# Antibody Fv design against the molybdopterin synthase sulfur carrier subunit

Target, from Chloroflexota: MKITLLFFATLRSLTGLKSLEVELPPGSRVADLKKWVADRYPDVAPALVETVLISVNREYAEDGDPIPDGAEIALFPPVSGG

Starting Fv, with heavy (HC) and light (LC) chains each numbered sequentially: VH: QVQLQESGPGLVKPSETLSLTCTVSGGSISRRSYFLGWIRQPPGKGLEWIGSIIYGVGTYYNPSLKSRVTISVDTSKNQFSLKMNSMTAADTAVYYCARGKVKVDTTDPPSFSSNPAYWGQGTLVTVSS VL: QSALTQPPSVSGAPGQRVAISCTGSSASIISSNDVHWYQQLPRTAPKLLIYGNDKRPSGVPDRFSGSQSGTSASLVITGLQPEDEADYFCQSNEDGSRARVFGTGTKVTVL

In silico complex, binder last:
Amino acid sequence: MKITLLFFATLRSLTGLKSLEVELPPGSRVADLKKWVADRYPDVAPALVETVLISVNREYAEDGDPIPDGAEIALFPPVSGG
Amino acid sequence: QVQLQESGPGLVKPSETLSLTCTVSGGSISRRSYFLGWIRQPPGKGLEWIGSIIYGVGTYYNPSLKSRVTISVDTSKNQFSLKMNSMTAADTAVYYCARGKVKVDTTDPPSFSSNPAYWGQGTLVTVSS
Amino acid sequence: QSALTQPPSVSGAPGQRVAISCTGSSASIISSNDVHWYQQLPRTAPKLLIYGNDKRPSGVPDRFSGSQSGTSASLVITGLQPEDEADYFCQSNEDGSRARVFGTGTKVTVL
């Protein structure tokens, strides 16, 4: 299945990309995508990957959530609220 | 069905601290897709947002109240709470807790929006000596 | 501080159409944000009536509609009924912040 991956803030600097099309196995979950990013972009430290906020089709998601085919997935570094 | 219920004192003396708790039933409060908020309404007047929390994301306050407001979550009790110190007569109002779904705008920089869809019945808090 | 201004009151006879405007203190509070609407019946909590400018939650009659155009938003009630007598509030976010802003409120009277 194909998805669109968007990088924001420091994640753009560490990956060198604003966006990327990714092909994942059908039935992949958010945690699987996080592992894919960590494997593919070693400059993104594993601790950062564990704390990143993820949206799936413009809704915050959890690691166990399924990824729909054609999803827009955005990665944000953790942000303190205020 | 998700339901919210406020609990706490109906009477607070001037200069003291208000503590209110919202108990949520029929759904977890520890998902990042939900905002949890406090809104108040002085008798006969409009609605004022006090603050919100998105669990695991952040806490956000009305700038005019920020210096005296704290919102916290107790996931073990499925509750979230409001503390507001230095209460005055102007703080007399019905206090509502609410839950809404968060929409993330993937703009640069990103932002979010939310609308409270589920409200508690409200609790009147009177500040009087 | 940003504000959302509504007329204090509107009235109509049963069956008529009424409209409630919601105008921001700056153009962008409306044009850059989704606007939501709430109905508050006497002595009850507010109820979500319209979200995302123009969407109705399940159970809200189609005689309620919302729209947004540039610097203002509007709630329209067609076929006005006695049970529509209530206070109505718009809501948006303040530009560049996470603050929620409610409108000043409009009392709808059914004659």

All structures here were modeled, so every effect on binding is a prediction, not a measurement.

## Candidate 1: HC p.Val104Tyr

HC Val104, in CDR-H3, lay against target Ser55, Arg58, Glu59, Tyr60 and Phe76 and made a main-chain hydrogen bond with Arg58. Tyrosine was expected to hurt binding badly. No reliable bound structure emerged, perhaps because the ring was too bulky for such an enclosed site.

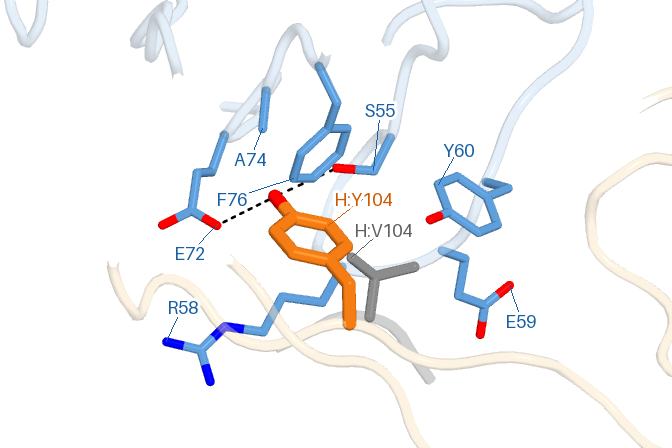
HC p.Val104Tyr near target Ser55, Arg58, Tyr60 and Phe76, with the old side chain gray, the new one orange and target residues blue. Here and below, any dashes link polar atoms that lie close in one sampled model; a bond that most other predictions lack is treated as absent in the text.

## Candidate 2: HC p.Thr106Gly

HC Thr106, also in CDR-H3, touched target Phe8 and hydrogen-bonded to Glu72. The change to glycine was expected to hurt, and the complex could not be modeled with confidence. Removing the side chain probably cost both interactions and loosened the loop.

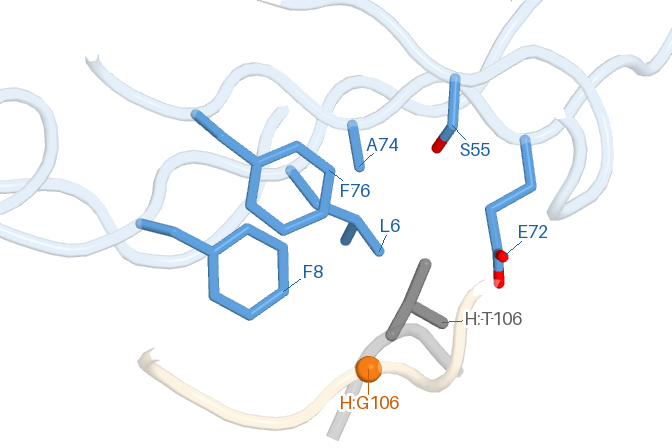
HC p.Thr106Gly near target Leu6, Phe8 and Glu72.

## Candidate 3: HC p.Arg31Lys, p.Gly56Ser and p.Val57Ile

HC Arg31, in CDR-H1, formed a salt bridge with target Asp65. In CDR-H2, HC Gly56 grazed target Leu53, and HC Val57 rested on Leu53 and Tyr60. Predicted binding was essentially unchanged, so the starting Fv remained the working design.

HC Lys31 only brushed target Glu62, HC Ser56 found no stable partner, and HC Ile57 kept valine's contacts. HC Phe112 newly reached target Tyr60, possibly offsetting the lost salt bridge.

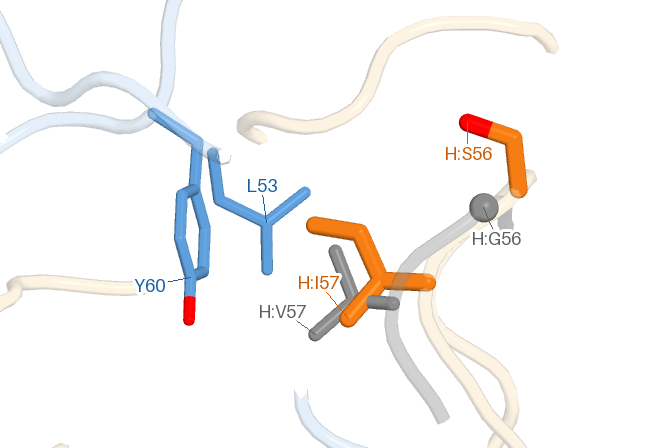
HC p.Val57Ile and p.Gly56Ser near target Leu53 and Tyr60.

## Candidate 4: HC p.Ser30Pro, p.Tyr60Arg and p.Lys101Arg

HC Ser30 skimmed target Glu62, HC Tyr60 lay on target Gly81, and HC Lys101 formed a salt bridge with target Glu59. Together, the mutations were expected to hurt. The binding mode became uncertain, and with all three heavy-chain CDRs altered, no single cause could be assigned.

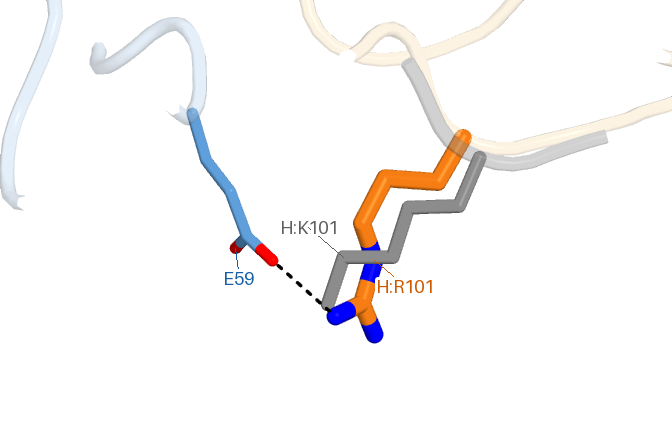
HC p.Lys101Arg near target Glu59.

## Candidate 5: LC p.Arg98His

LC Arg98, in CDR-L3, had no lasting contact with the target. Histidine was expected to help, and this candidate became the working design.

LC His98 nestled against target Tyr60 and Val79, hydrogen-bonded to Tyr60 and made a main-chain hydrogen bond with Ser80. HC Tyr60 and HC Pro63 gained contacts with target Ser80 and Gly82, respectively, and HC Thr106 reached target Leu6, although HC Arg31 lost its salt bridge. A compact polar ring probably suited the space beside the target's C-terminal tail better than a long, flexible cation.

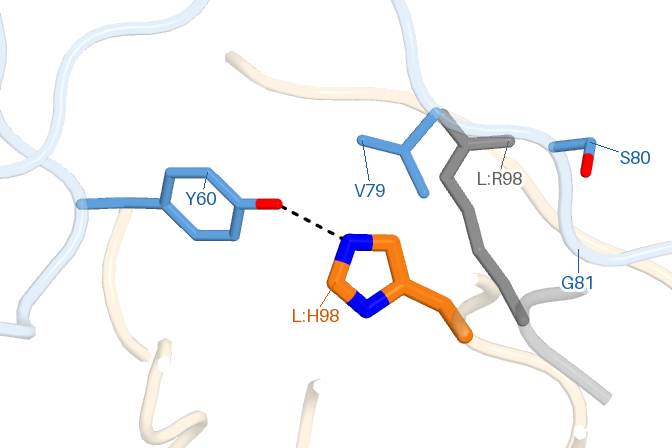
LC p.Arg98His near target Tyr60, Val79 and Ser80, with the old binder superposed on the new pose.

## Candidate 6: HC p.Tyr61Val, HC p.Asp108Glu and LC p.Ser97His

HC Tyr61 and LC Ser97 lightly touched the target's tail, while HC Asp108 formed salt bridges with target Arg12 and Lys18. This combination was expected to hurt binding.

HC Glu108 kept only the Arg12 bridge, and neither HC Val61 nor LC His97 held on to the tail. Other contacts with target Val79, Ser80 and Gly82 also disappeared. A looser hold on the tail may have outweighed the restored bridge from HC Arg31 to target Asp65.

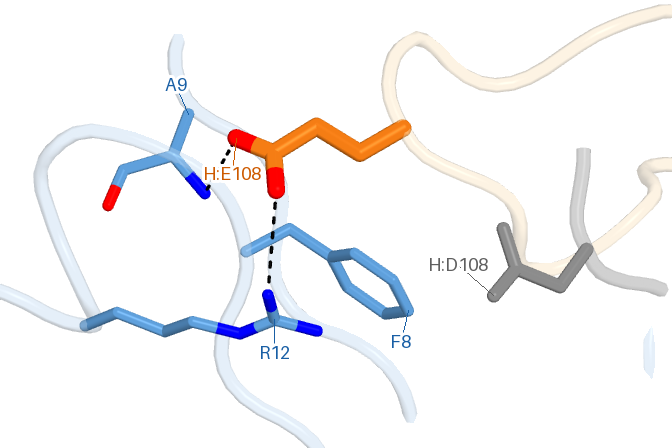
HC p.Asp108Glu near target Phe8 and Arg12, with the old binder superposed on the new pose.

## Candidate 7: HC p.Thr106Tyr

HC Thr106 now sat against target Leu6, Phe8 and Glu72, hydrogen-bonding to the last. Tyrosine here was expected to hurt.

The ring kept those interactions and also reached target Arg58, Ala74 and Phe76. However, HC Asp105 lost its salt bridge with Arg58, and contacts with target Ser80 and Gly82 were lost. The extra bulk may have shifted the binder at the expense of other interactions.

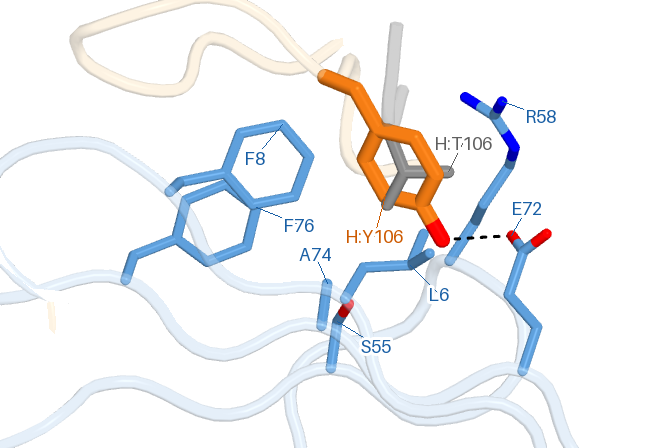
HC p.Thr106Tyr near target Leu6, Phe8, Arg58 and Glu72.

## Candidate 8: LC p.Arg100Leu

LC Arg100, in CDR-L3, made no consistent target contact. Leucine was expected to help and joined the working design.

It did not engage the target either. HC Ile54 gained a contact with target Tyr60, but the HC Asp108 bridge to target Lys18, the HC Pro110 contact with target Phe76 and the LC His98 main-chain bond to target Ser80 were lost. The contacts did not explain the gain.

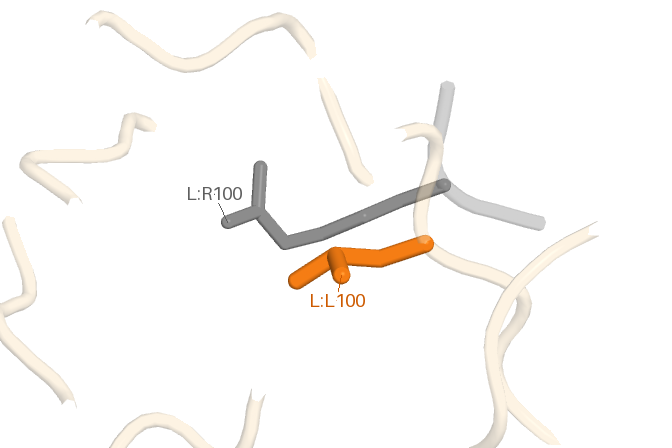
LC p.Arg100Leu, with no target residue near enough to draw.

## Candidate 9: HC p.Pro110Ile

HC Pro110, in CDR-H3, touched only target Phe8 at this stage. The mutation was expected to help, and it was carried forward.

HC Ile110 spanned target Phe8 and Phe76, suggesting that a branched hydrocarbon covered this aromatic patch better. HC Thr106 gained a hydrogen bond to target Arg58, and HC Asp108 recovered its bridge to target Lys18, while hydrogen bonds involving target Glu62 and Val79 were lost.

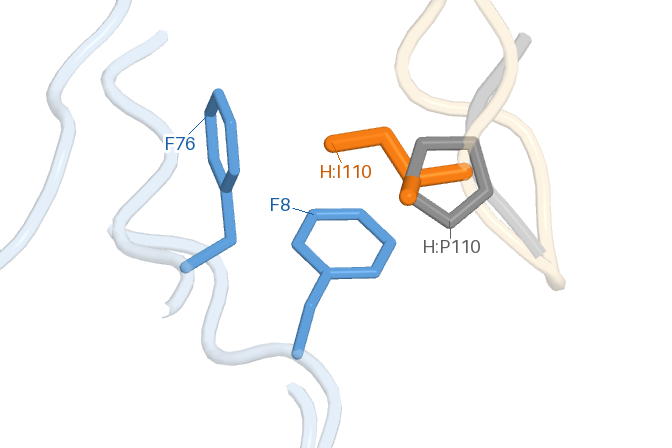
HC p.Pro110Ile near target Phe8 and Phe76.

## Candidate 10: HC p.Thr106Asp

HC Thr106 touched target Leu6 and hydrogen-bonded to both Arg58 and Glu72. Aspartate was expected to hurt severely.

It lay against target Leu6 and Arg58 but made neither hydrogen bond, and it placed a negative charge beside Glu72. Salt bridges to target Arg58 and Lys18 also broke. Repulsion was the likely problem: a neutral hydroxyl can serve both a basic and an acidic neighbor, whereas a carboxylate cannot.

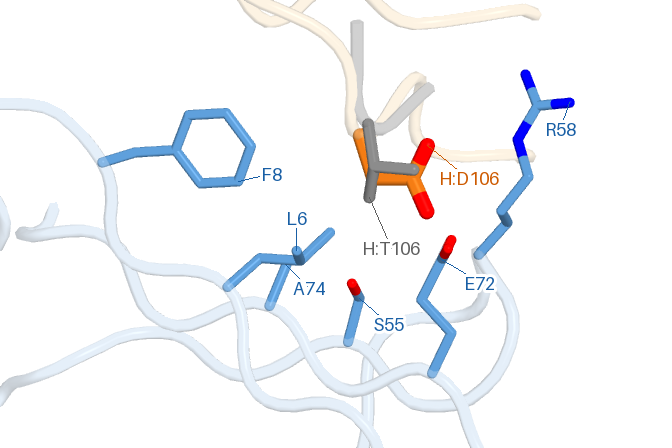
HC p.Thr106Asp near target Leu6, Arg58 and Glu72.

## Candidate 11: HC p.Ile54Val, p.Tyr60Phe and p.Val104Phe

HC Ile54 touched target Tyr60, HC Tyr60 ran along target Val79 to Gly81, and HC Val104 sat among target Ser55, Arg58, Tyr60 and Phe76. The set was expected to hurt greatly.

All three replacements kept those contacts, and HC Phe104 and HC Lys103 gained interactions with target Glu59, so contacts offered no explanation. Crowding at HC position 104 would fit candidate 1, but that mutation was not isolated here.

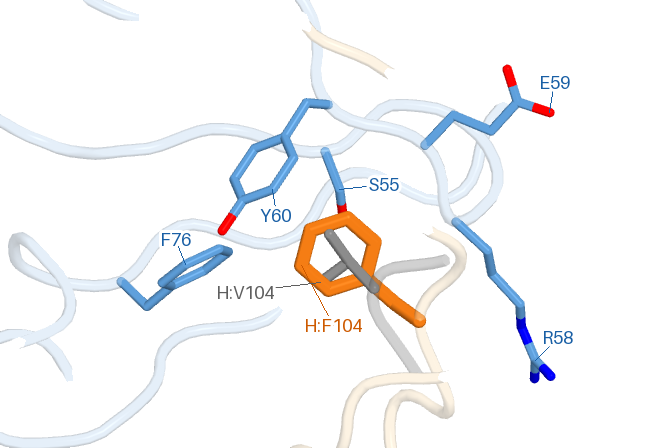
HC p.Val104Phe near target Ser55, Arg58, Tyr60 and Phe76.

## Candidate 12: HC p.Phe112Thr

HC Phe112, in CDR-H3, covered target Phe76 and Val79. Threonine was expected to hurt by a wide margin.

It merely grazed target Tyr60, and interactions with target Arg58 and Lys18 were lost elsewhere in the loop. A small polar side chain probably left this hydrophobic surface poorly covered.

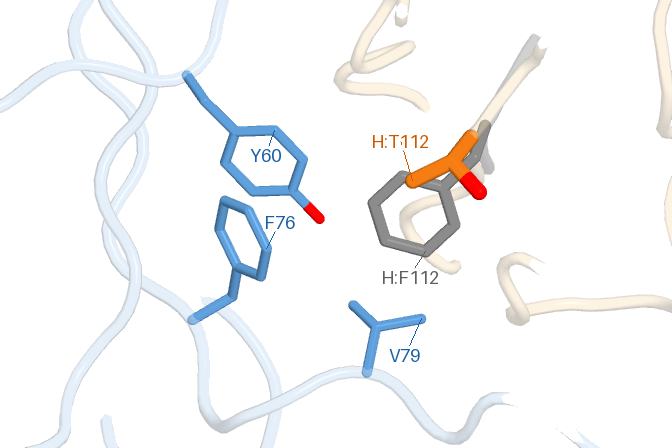
HC p.Phe112Thr near target Tyr60, Phe76 and Val79.

## Candidate 13: HC p.Thr106Tyr with HC Ile110 and LC Leu100 present

In this background, HC Thr106 touched target Leu6 and linked Arg58 and Glu72 through hydrogen bonds. Tyrosine was expected to hurt, this time heavily.

The ring contacted target Leu6, Phe8, Arg58, Glu72 and Ala74 but formed neither hydrogen bond. Salt bridges from HC Asp105 to target Arg58 and from HC Asp108 to target Arg12 vanished. Broader packing apparently could not replace a small, well-placed hydroxyl.

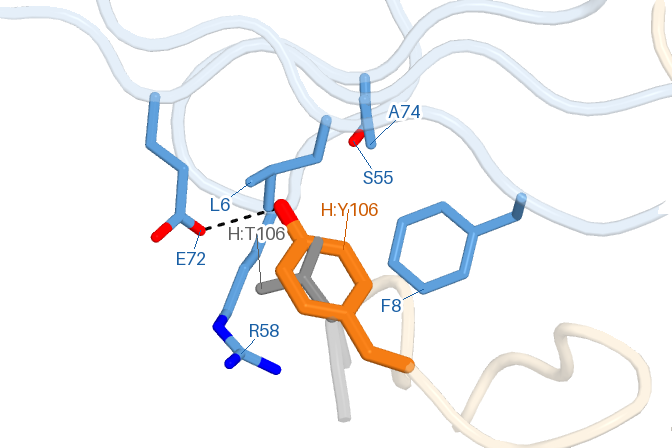
HC p.Thr106Tyr near target Leu6, Arg58, Glu72 and Ala74.

## Candidate 14: HC p.Asp105Asn, p.Pro109Glu and p.Phe112Ile

Within CDR-H3, HC Asp105 formed a salt bridge with target Arg58, HC Pro109 had no regular partner, and HC Phe112 lay over target Phe76 and Val79. The trio was expected to help, and all three entered the working design.

HC Asn105 and HC Glu109 only brushed target Arg58 and Phe8, respectively, while HC Ile112 settled on target Tyr60 and Val79. HC Thr107 gained a hydrogen bond to target Arg58, HC Ser33 reached target Glu59, and LC His98 regained its main-chain bond to target Ser80. Several CDR-H2 contacts were lost. Isoleucine plausibly supplied hydrophobic cover that threonine had not, but no mutation could be credited individually.

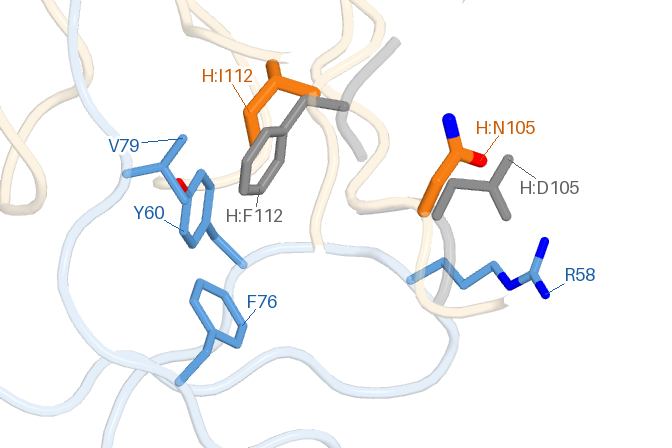
HC p.Phe112Ile and p.Asp105Asn near target Arg58, Tyr60, Phe76 and Val79.

## Candidate 15: HC p.Arg31Leu, p.Tyr60Phe and p.Val104Gly

HC Arg31 now formed a salt bridge with target Glu62, and HC Tyr60 touched target Ser80 and Gly81. HC Val104 still sat among target Ser55, Arg58, Tyr60 and Phe76. These mutations were expected to hurt substantially, and no dependable complex was obtained. Emptying the valine's site was a plausible cause, though the lost charge and hydroxyl may also have mattered.

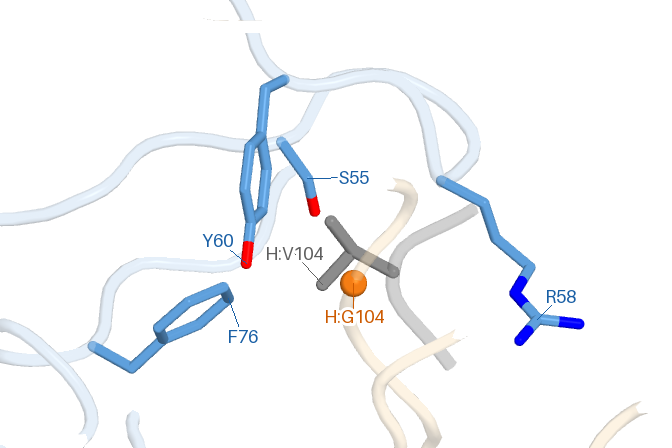
HC p.Val104Gly near target Ser55, Arg58, Tyr60 and Phe76.

## The final design and the target's preferences

Candidate 14 was the best overall, with a confidently modeled interface and far better predicted binding than the starting Fv. It carried LC p.Arg98His and p.Arg100Leu, plus HC p.Asp105Asn, p.Pro109Glu, p.Pro110Ile and p.Phe112Ile.

Final sequences: VH: QVQLQESGPGLVKPSETLSLTCTVSGGSISRRSYFLGWIRQPPGKGLEWIGSIIYGVGTYYNPSLKSRVTISVDTSKNQFSLKMNSMTAADTAVYYCARGKVKVNTTDEISISSNPAYWGQGTLVTVSS VL: QSALTQPPSVSGAPGQRVAISCTGSSASIISSNDVHWYQQLPRTAPKLLIYGNDKRPSGVPDRFSGSQSGTSASLVITGLQPEDEADYFCQSNEDGSHALVFGTGTKVTVL

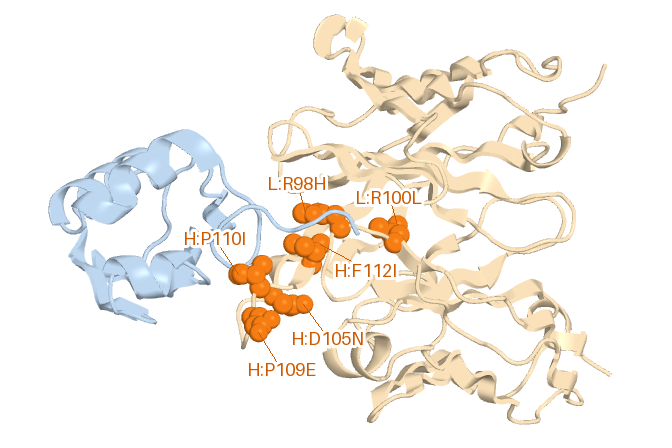
The final complex, with the target pale blue, the binder pale orange and side chains that differ from the start as orange spheres.

The predictions favored a CDR-H3 with closely fitted side chains: valine at HC 104, hydrogen-bonded through its backbone to target Arg58, and threonine at HC 106, between target Arg58 and Glu72. They also favored sizable hydrophobic residues at HC 110, over target Phe8 and Phe76, and at HC 112, against target Val79. Isoleucine served at both. Histidine at LC 98 tied target Tyr60 to the tail, while leucine at LC 100 was preferred for reasons that remained unclear.

HC Arg31 and HC Lys101 paired with target Glu62 and Glu59, and HC Tyr60 lined the tail, though none was tested alone. The predictions argued against aromatic rings or glycine at HC 104 and 106, a negative charge beside target Glu72, and a small polar residue at HC 112. Added contacts alone were a poor guide, especially when they displaced existing hydrogen bonds and salt bridges.